# Fitting a minibinder to a DUF1491 protein

A phenylalanine projected from a helix near the N-terminus of the target, a DUF1491 domain-containing protein from Alphaproteobacteria. Around its ring lay a strip of nonpolar side chains bordered by arginines.

Target sequence: MSINSDFIVAAFIRETRKRFLDTYLIRRGDKSSGEIFLKLNNLDGFSKIYTYKKTKTSDPWEPYSSSDWEEEKVIKSKLNKIVNIDQDIWVIELDDKKGNSPNF

Starting minibinder, 89 residues: MSKKEREEKEKEEREMKLLILKIIKAFAEDIIEMYKKYGSNYSQEELELAKEGLSIAKRLLKNPGKVSSEEVKEAQEKYGFGPEEYLRR

Co-folded model of the target and the binder:
Amino acid sequence: MSINSDFIVAAFIRETRKRFLDTYLIRRGDKSSGEIFLKLNNLDGFSKIYTYKKTKTSDPWEPYSSSDWEEEKVIKSKLNKIVNIDQDIWVIELDDKKGNSPNF
Amino acid sequence: MSKKEREEKEKEEREMKLLILKIIKAFAEDIIEMYKKYGSNYSQEELELAKEGLSIAKRLLKNPGKVSSEEVKEAQEKYGFGPEEYLRR
């Protein structure tokens, strides 16, 4: 049994907005099983990509490909490649000047 | 599978069941509150499903050790129509 992807995405957006963070749904994926990617944007020209691991309920967001901040053009290129390979994925953007890693 | 691996898998499954039920509860509470405050765009059928989902999620959360995977799967399918404004583009 696994949690539907739309639950995770909607719950994440709900929680970040309750914390007064700007969160955007960039791309809707498959309701039940679409992989979930989060772009964390520090609003200073850098972002990170995380992916959600449904098999973990503690610290489920894992860095994708790199743990380092990367320039926006690099992040956009990586996301475009992911979407081209798998059109069923979800993409969320979280804008946070503090750059705090997702914790929920 | 070792005993340690089996126990960790069982713990993860239980935690996933609880997460799903908590999310159903939260979405149902949001729908009911929006309906009371603003005359939400939700249909009467959606409001009644939210009330039913809230009641079921609360009941199952009181006895988490007795919650079957099938009960959670059915609840996710039937009551998993969370607020669409979170998923709107």

The binder covered this strip with helices 1 and 3. Each candidate carried substitutions made on the current lead, the best design so far, and was compared with it. All structures, and every gain, loss or lack of change, were estimated by computation rather than measured.

## The nonpolar strip and its arginine borders

The first candidate was K17E + I24Y + E85D. Binder K17 had rested against target M1 and I24 against target F7, while E85 had no steady partner. Predicted binding was greatly reduced. The complex could not be modelled reliably, so crowding of F7 by the tyrosine was only one possible cause.

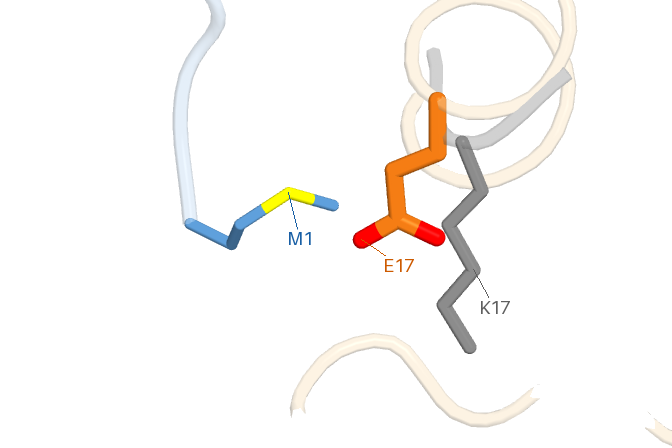
K17E laid onto the earlier pose near target M1, with the old side chain in gray, the new in orange and the target in blue. In every panel, a dashed line is a polar contact in that particular model; the text follows the consensus of the predictions, so the two can differ.

D30E + E84Q + L87F altered the borders. Binder D30 and E84 had formed salt bridges with target R14 and R28, respectively, while L87 touched target V9, A10, L25 and W90 and hydrogen-bonded to R28 through its backbone. The candidate ranked far worse. E30 kept its bridge, but both links to R28 and the V9 contact disappeared, which probably contributed to the decline.

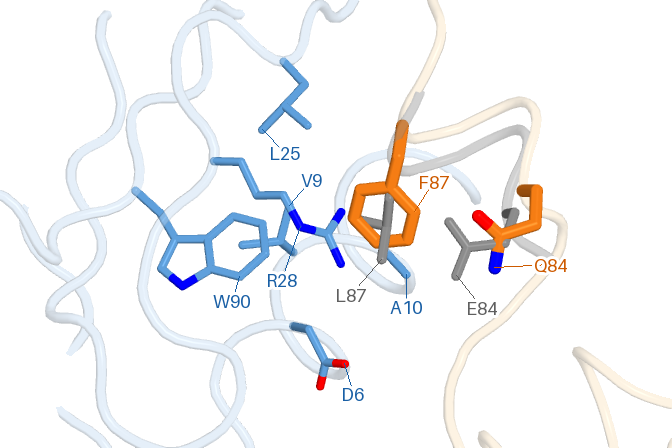
L87F and E84Q with target D6, V9, A10, L25, R28 and W90.

In A26G + F27M + E84N, binder A26 had grazed target R14, F27 had covered target A10, A11 and R14, and E84 had paired with target R28. The set was predicted to weaken binding sharply. M27 reached target F7 and A10, N84 made a hydrogen bond to R28, and binder Y86 and L87 lost some packing. Removing the ring, removing the charge or loosening the helix with glycine could each have been costly.

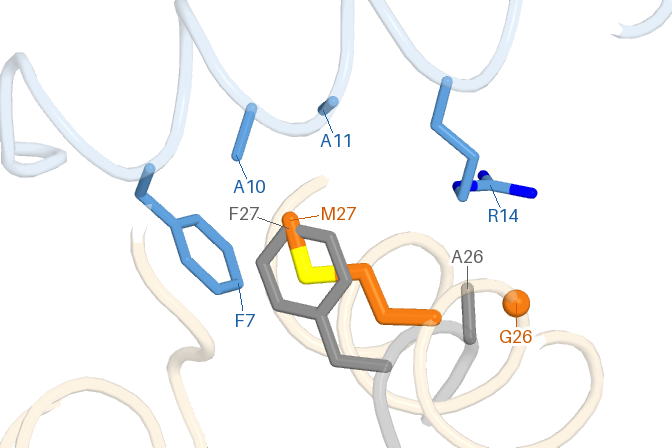
F27M and A26G with target F7, A10, A11 and R14.

Next came E13D + I24V + R88G. Binder I24 had leaned on target F7, whereas E13 and R88 only brushed target M1 and R28. Predicted binding was essentially unchanged, and the substitutions were not kept. V24 still reached F7 and the G88 backbone hydrogen-bonded to R28, suggesting that smaller residues could serve at both positions.

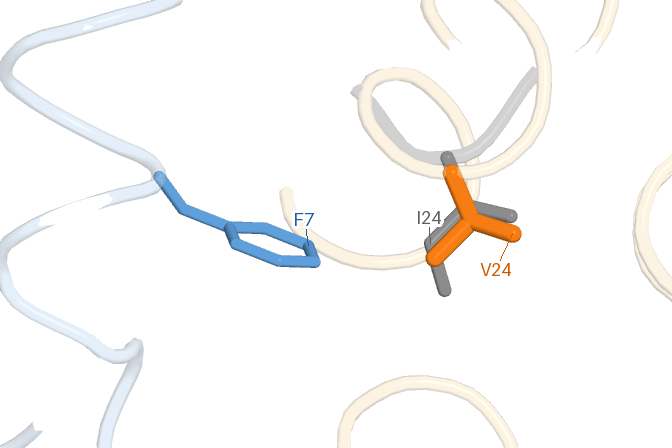
I24V beside target F7.

K17D + I20M + Y86F replaced the lysine against target M1, an isoleucine spanning target M1, I3 and F7, and a tyrosine lying on target A10, I13 and R14. This combination was expected to reduce affinity substantially. No dependable pose emerged to show which substitution was responsible.

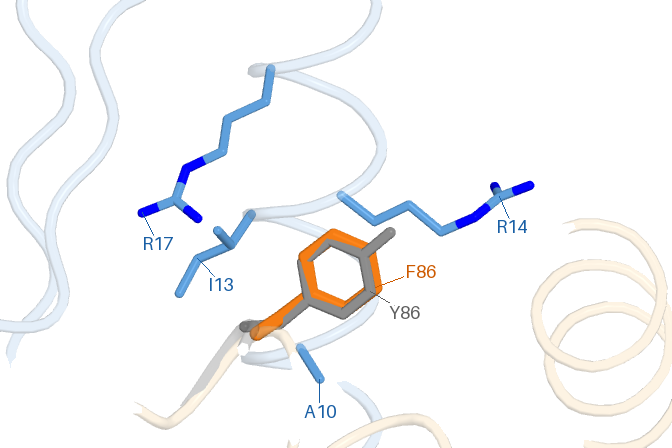
Y86F with target A10, I13, R14 and R17.

## Helix 3 and the binder's tail

Q76V changed a glutamine that lay against target I3, N4 and F7 and hydrogen-bonded to the N4 backbone. It ranked far worse. Valine scarcely reached F7, the binder shifted, and helix 1 lost contacts with target M1 and I3. Glutamine's length and amide group apparently helped hold the binder in register.

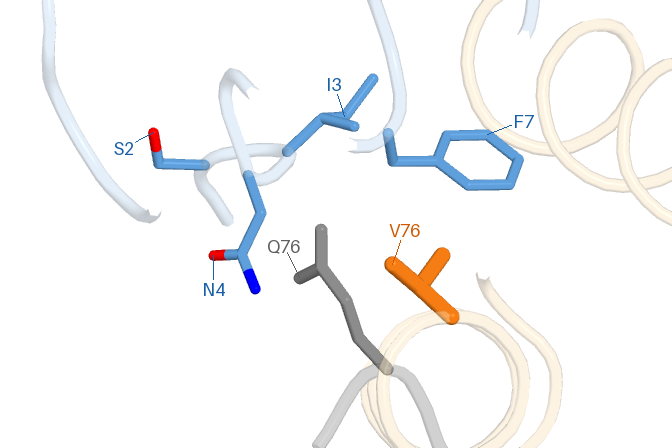
Q76V with target S2, I3, N4 and F7.

P83V replaced a helix 3 proline that had no steady target contact. The substitution was predicted to strengthen binding, and this candidate became the current lead. V83 settled against target D6, F7 and A10, probably filling unused space with a compact nonpolar group, although binder F27 slipped off target A11.

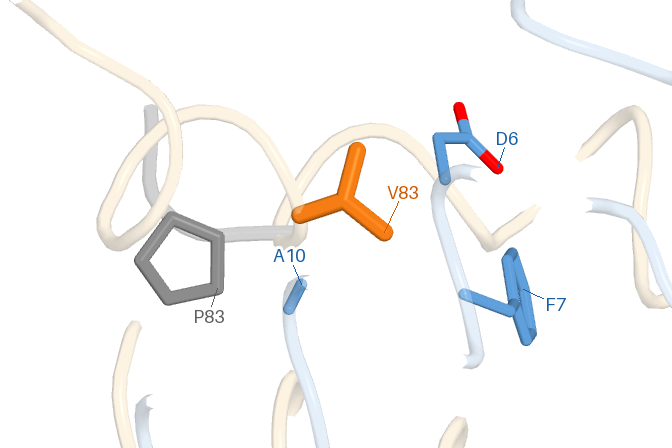
P83V with target D6, F7 and A10, the old binder laid onto the new pose.

At the binder's C-terminus, R89L removed an arginine that hydrogen-bonded to the backbone of target L25. Predicted binding improved, and L89 was carried forward with V83. The leucine lay along target L25, I26, R27 and R28, and binder F27 regained target A11. This packing may have been worth more than a hydrogen bond for which water could compete.

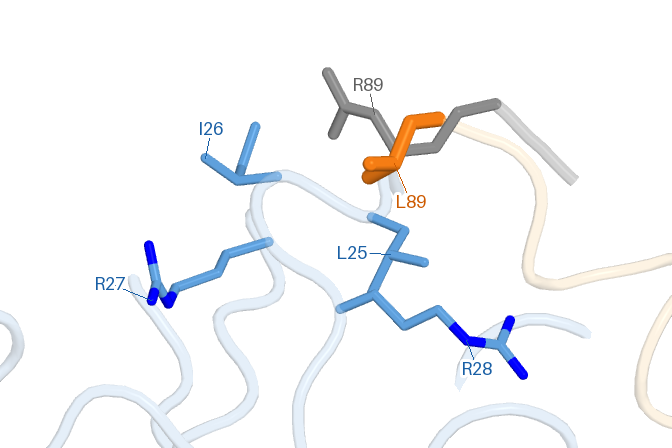
R89L with target L25, I26, R27 and R28.

Q76K returned to the glutamine, which in the current lead hydrogen-bonded to the backbone of both target S2 and N4. Lysine was predicted to impair binding severely, and no reliable pose was found. Taken with the valine result, this suggested a need for the amide, which can both donate and accept hydrogen bonds. Lysine offered length, but could only donate and brought a charge close to F7 of the target.

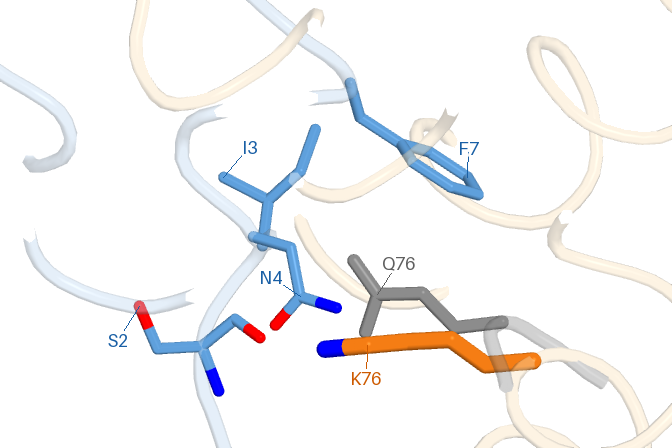
Q76K laid onto the earlier pose, with target S2, I3, N4 and F7.

V83F enlarged the side chain facing target D6, F7 and A10. The candidate ranked worse. The ring kept those partners, but binder I20 lost target F7, Q76 lost target I3, and E77 lost a hydrogen bond to target N4. A space that suited valine seemed to accept phenylalanine only at the expense of its neighbours.

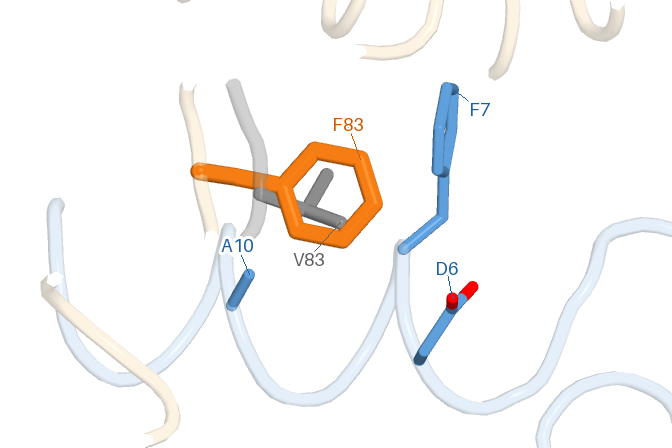
V83F with target D6, F7 and A10.

## The target's N-terminus and flanking loops

On helix 1, L19Y exchanged a leucine that touched target I3. It was expected to reduce affinity. Tyrosine still met I3, but binder Q76 no longer did, so the larger ring may have disturbed the fit around that residue.

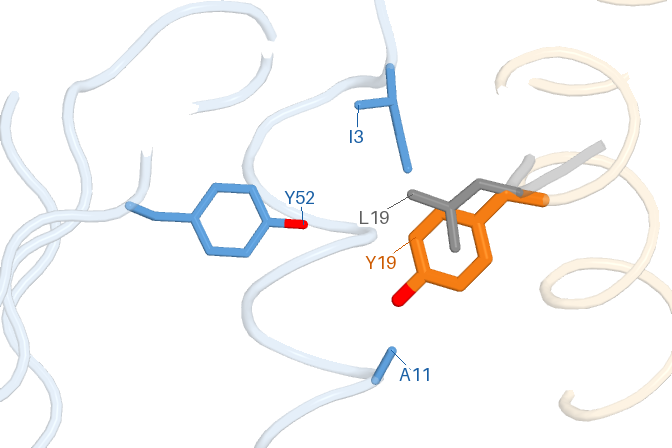
L19Y with target I3, A11 and Y52.

K17M altered a lysine that by now had no steady target contact. Predicted binding stayed about the same, and the current lead was retained. Methionine merely grazed target M1, apparently burying too little surface to matter.

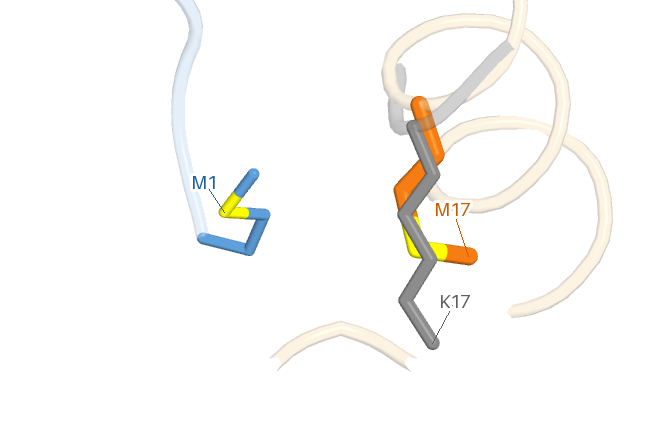
K17M near target M1.

In K9L + K73M + E84S, binder K9 had no steady partner, K73 brushed target M1, and E84 paired with target R28 while sitting near the like charge of target D6. The candidate ranked better and became the current lead. L9 made no steady contact, M73 nestled against target M1 and S2, and S84 lightly touched target D6 and K31. Binder M16 gained M1 as I20 lost it, and L89 drew away from target L25 and R27. New packing and relief of charge repulsion were both plausible causes, but neither was tested alone.

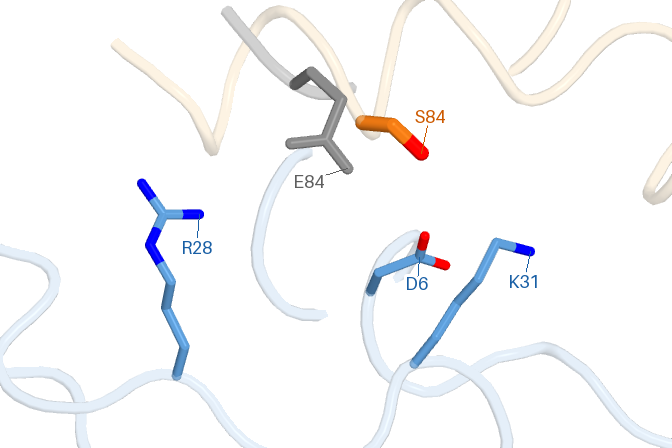
E84S with target D6, R28 and K31.

L89F changed the terminal leucine, which now only skimmed target R28. No appreciable change in affinity was predicted, and leucine stayed. Phenylalanine found no steady partner, suggesting that the position contributed little in this background.

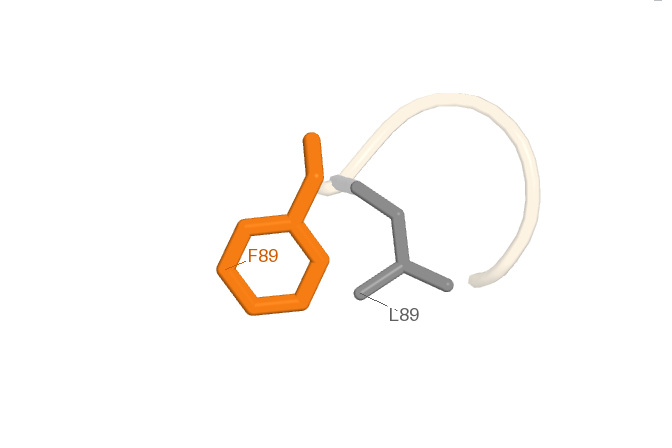
L89F, with no target residue close enough to be drawn.

S69M lengthened a helix 3 serine that lay against target M1. It ranked about level with the current lead and was not adopted. Binder M69 and E70 touched M1, while E13, M16 and K17 let go of it. The target's terminal residue seemed simply to have traded partners.

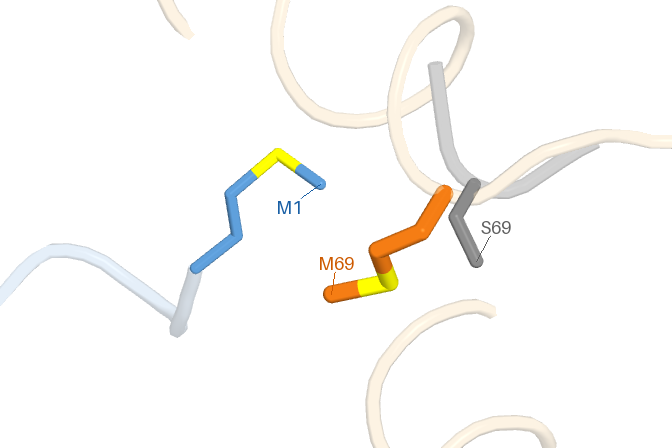
S69M beside target M1.

E12Q neutralized a glutamate in glancing contact with target T55 and T57. Predicted binding was little altered, so E12 remained. Q12 packed against both threonines and hydrogen-bonded to the T55 backbone, but binder E15 lost its hydrogen bond to T57, perhaps cancelling the gain.

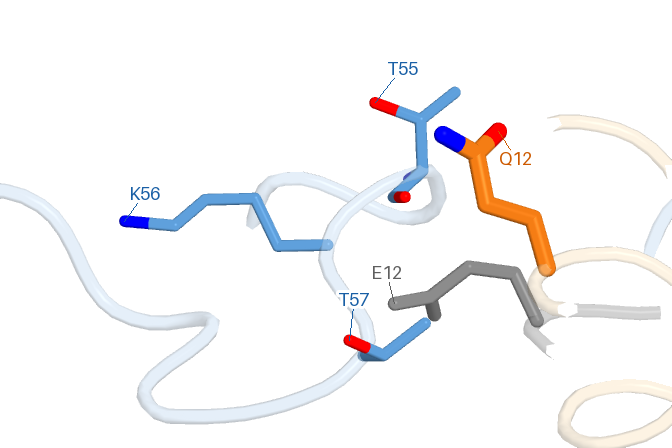
E12Q with target T55, K56 and T57.

## The surroundings of target F7 and the rim

I23Y + I24F + V83N changed residues that all touched target F7, with I23 also reaching target A11 and V83 target D6 and A10. Together they were predicted to weaken binding greatly. Y23 kept its partners and hydrogen-bonded to target E15, but F24 and N83 made no steady contact. Binder F81 met F7 and L89 regained some packing, while helix 1 lost contacts with target I3 and T57. Added bulk and polarity had probably disrupted the close fit around the ring.

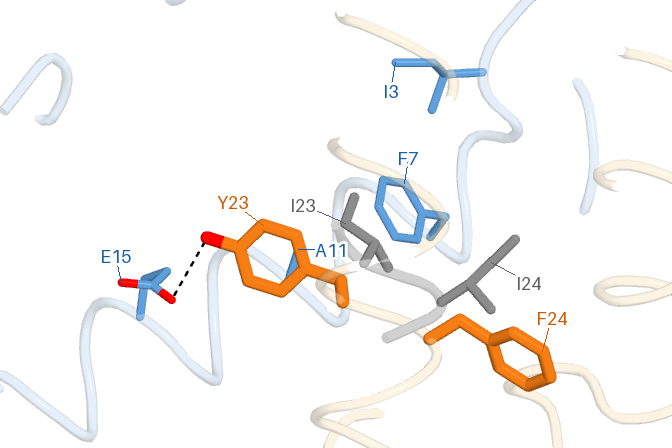
I23Y and I24F with target I3, F7, A11 and E15.

E13L replaced a glutamate resting on target M1. The candidate ranked about the same and was set aside. Leucine made the same contact, suggesting that glutamate's methylene groups already supplied enough packing.

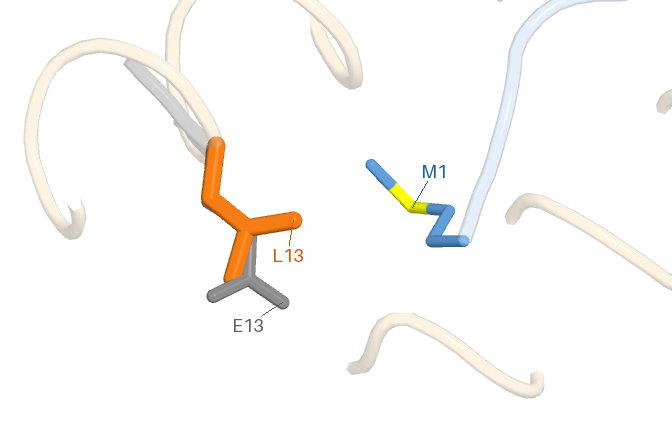
E13L beside target M1.

E77D shortened an acidic side chain that just reached target N4 and K31. Affinity was expected to remain similar, and the current lead stood. Aspartate still grazed N4, consistent with a peripheral role.

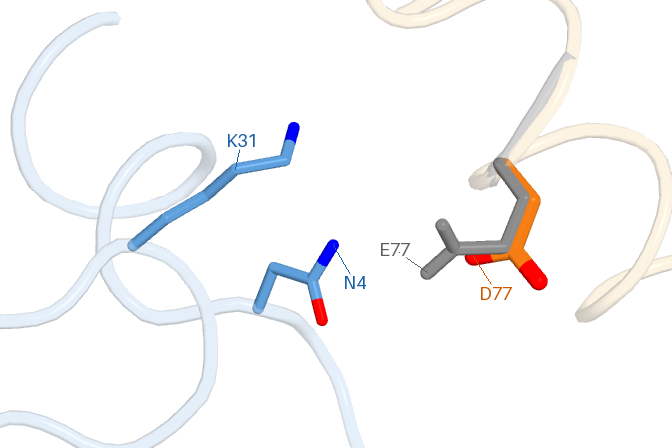
E77D with target N4 and K31.

## The whole interface

The best design carried K9L + K73M + P83V + E84S + R89L. It ranked far better than the starting binder, and its interface was predicted with confidence.

Final sequence: MSKKEREELEKEEREMKLLILKIIKAFAEDIIEMYKKYGSNYSQEELELAKEGLSIAKRLLKNPGKVSSEEVMEAQEKYGFGVSEYLRL

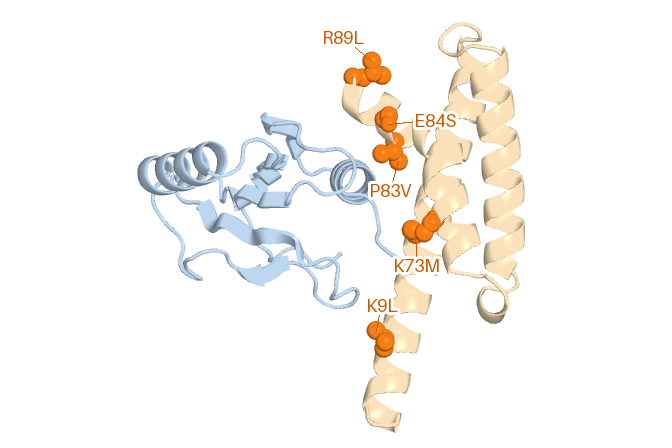
The final complex, with the target in pale blue, the binder in pale orange and side chains that differ from the start as orange spheres.

The predictions favored a close nonpolar cover over target I3, F7, A10 and A11, supplied by aliphatic residues at binder positions 19, 20, 23, 24 and 83. They strongly preferred glutamine at 76, bonded to the target backbone, over valine or lysine. Binder F27 and Y86 laid rings against target A10 and R14, D30 paired with R14, and L87 reached target L25 and W90, although none of these was varied alone.

At the edges, the predictions favored leucine over arginine at 89, though its contacts later faded. They also favored a combination that included methionine at 73 against target M1 and a small neutral residue at 84 near target D6. Further nonpolar substitutions around M1 brought no predicted benefit. The changes to avoid were loss of the amide at 76, aromatic bulk at 19 or 83 and, on the weaker evidence of combined substitutions, large rings at 24 or acidic residues at 17.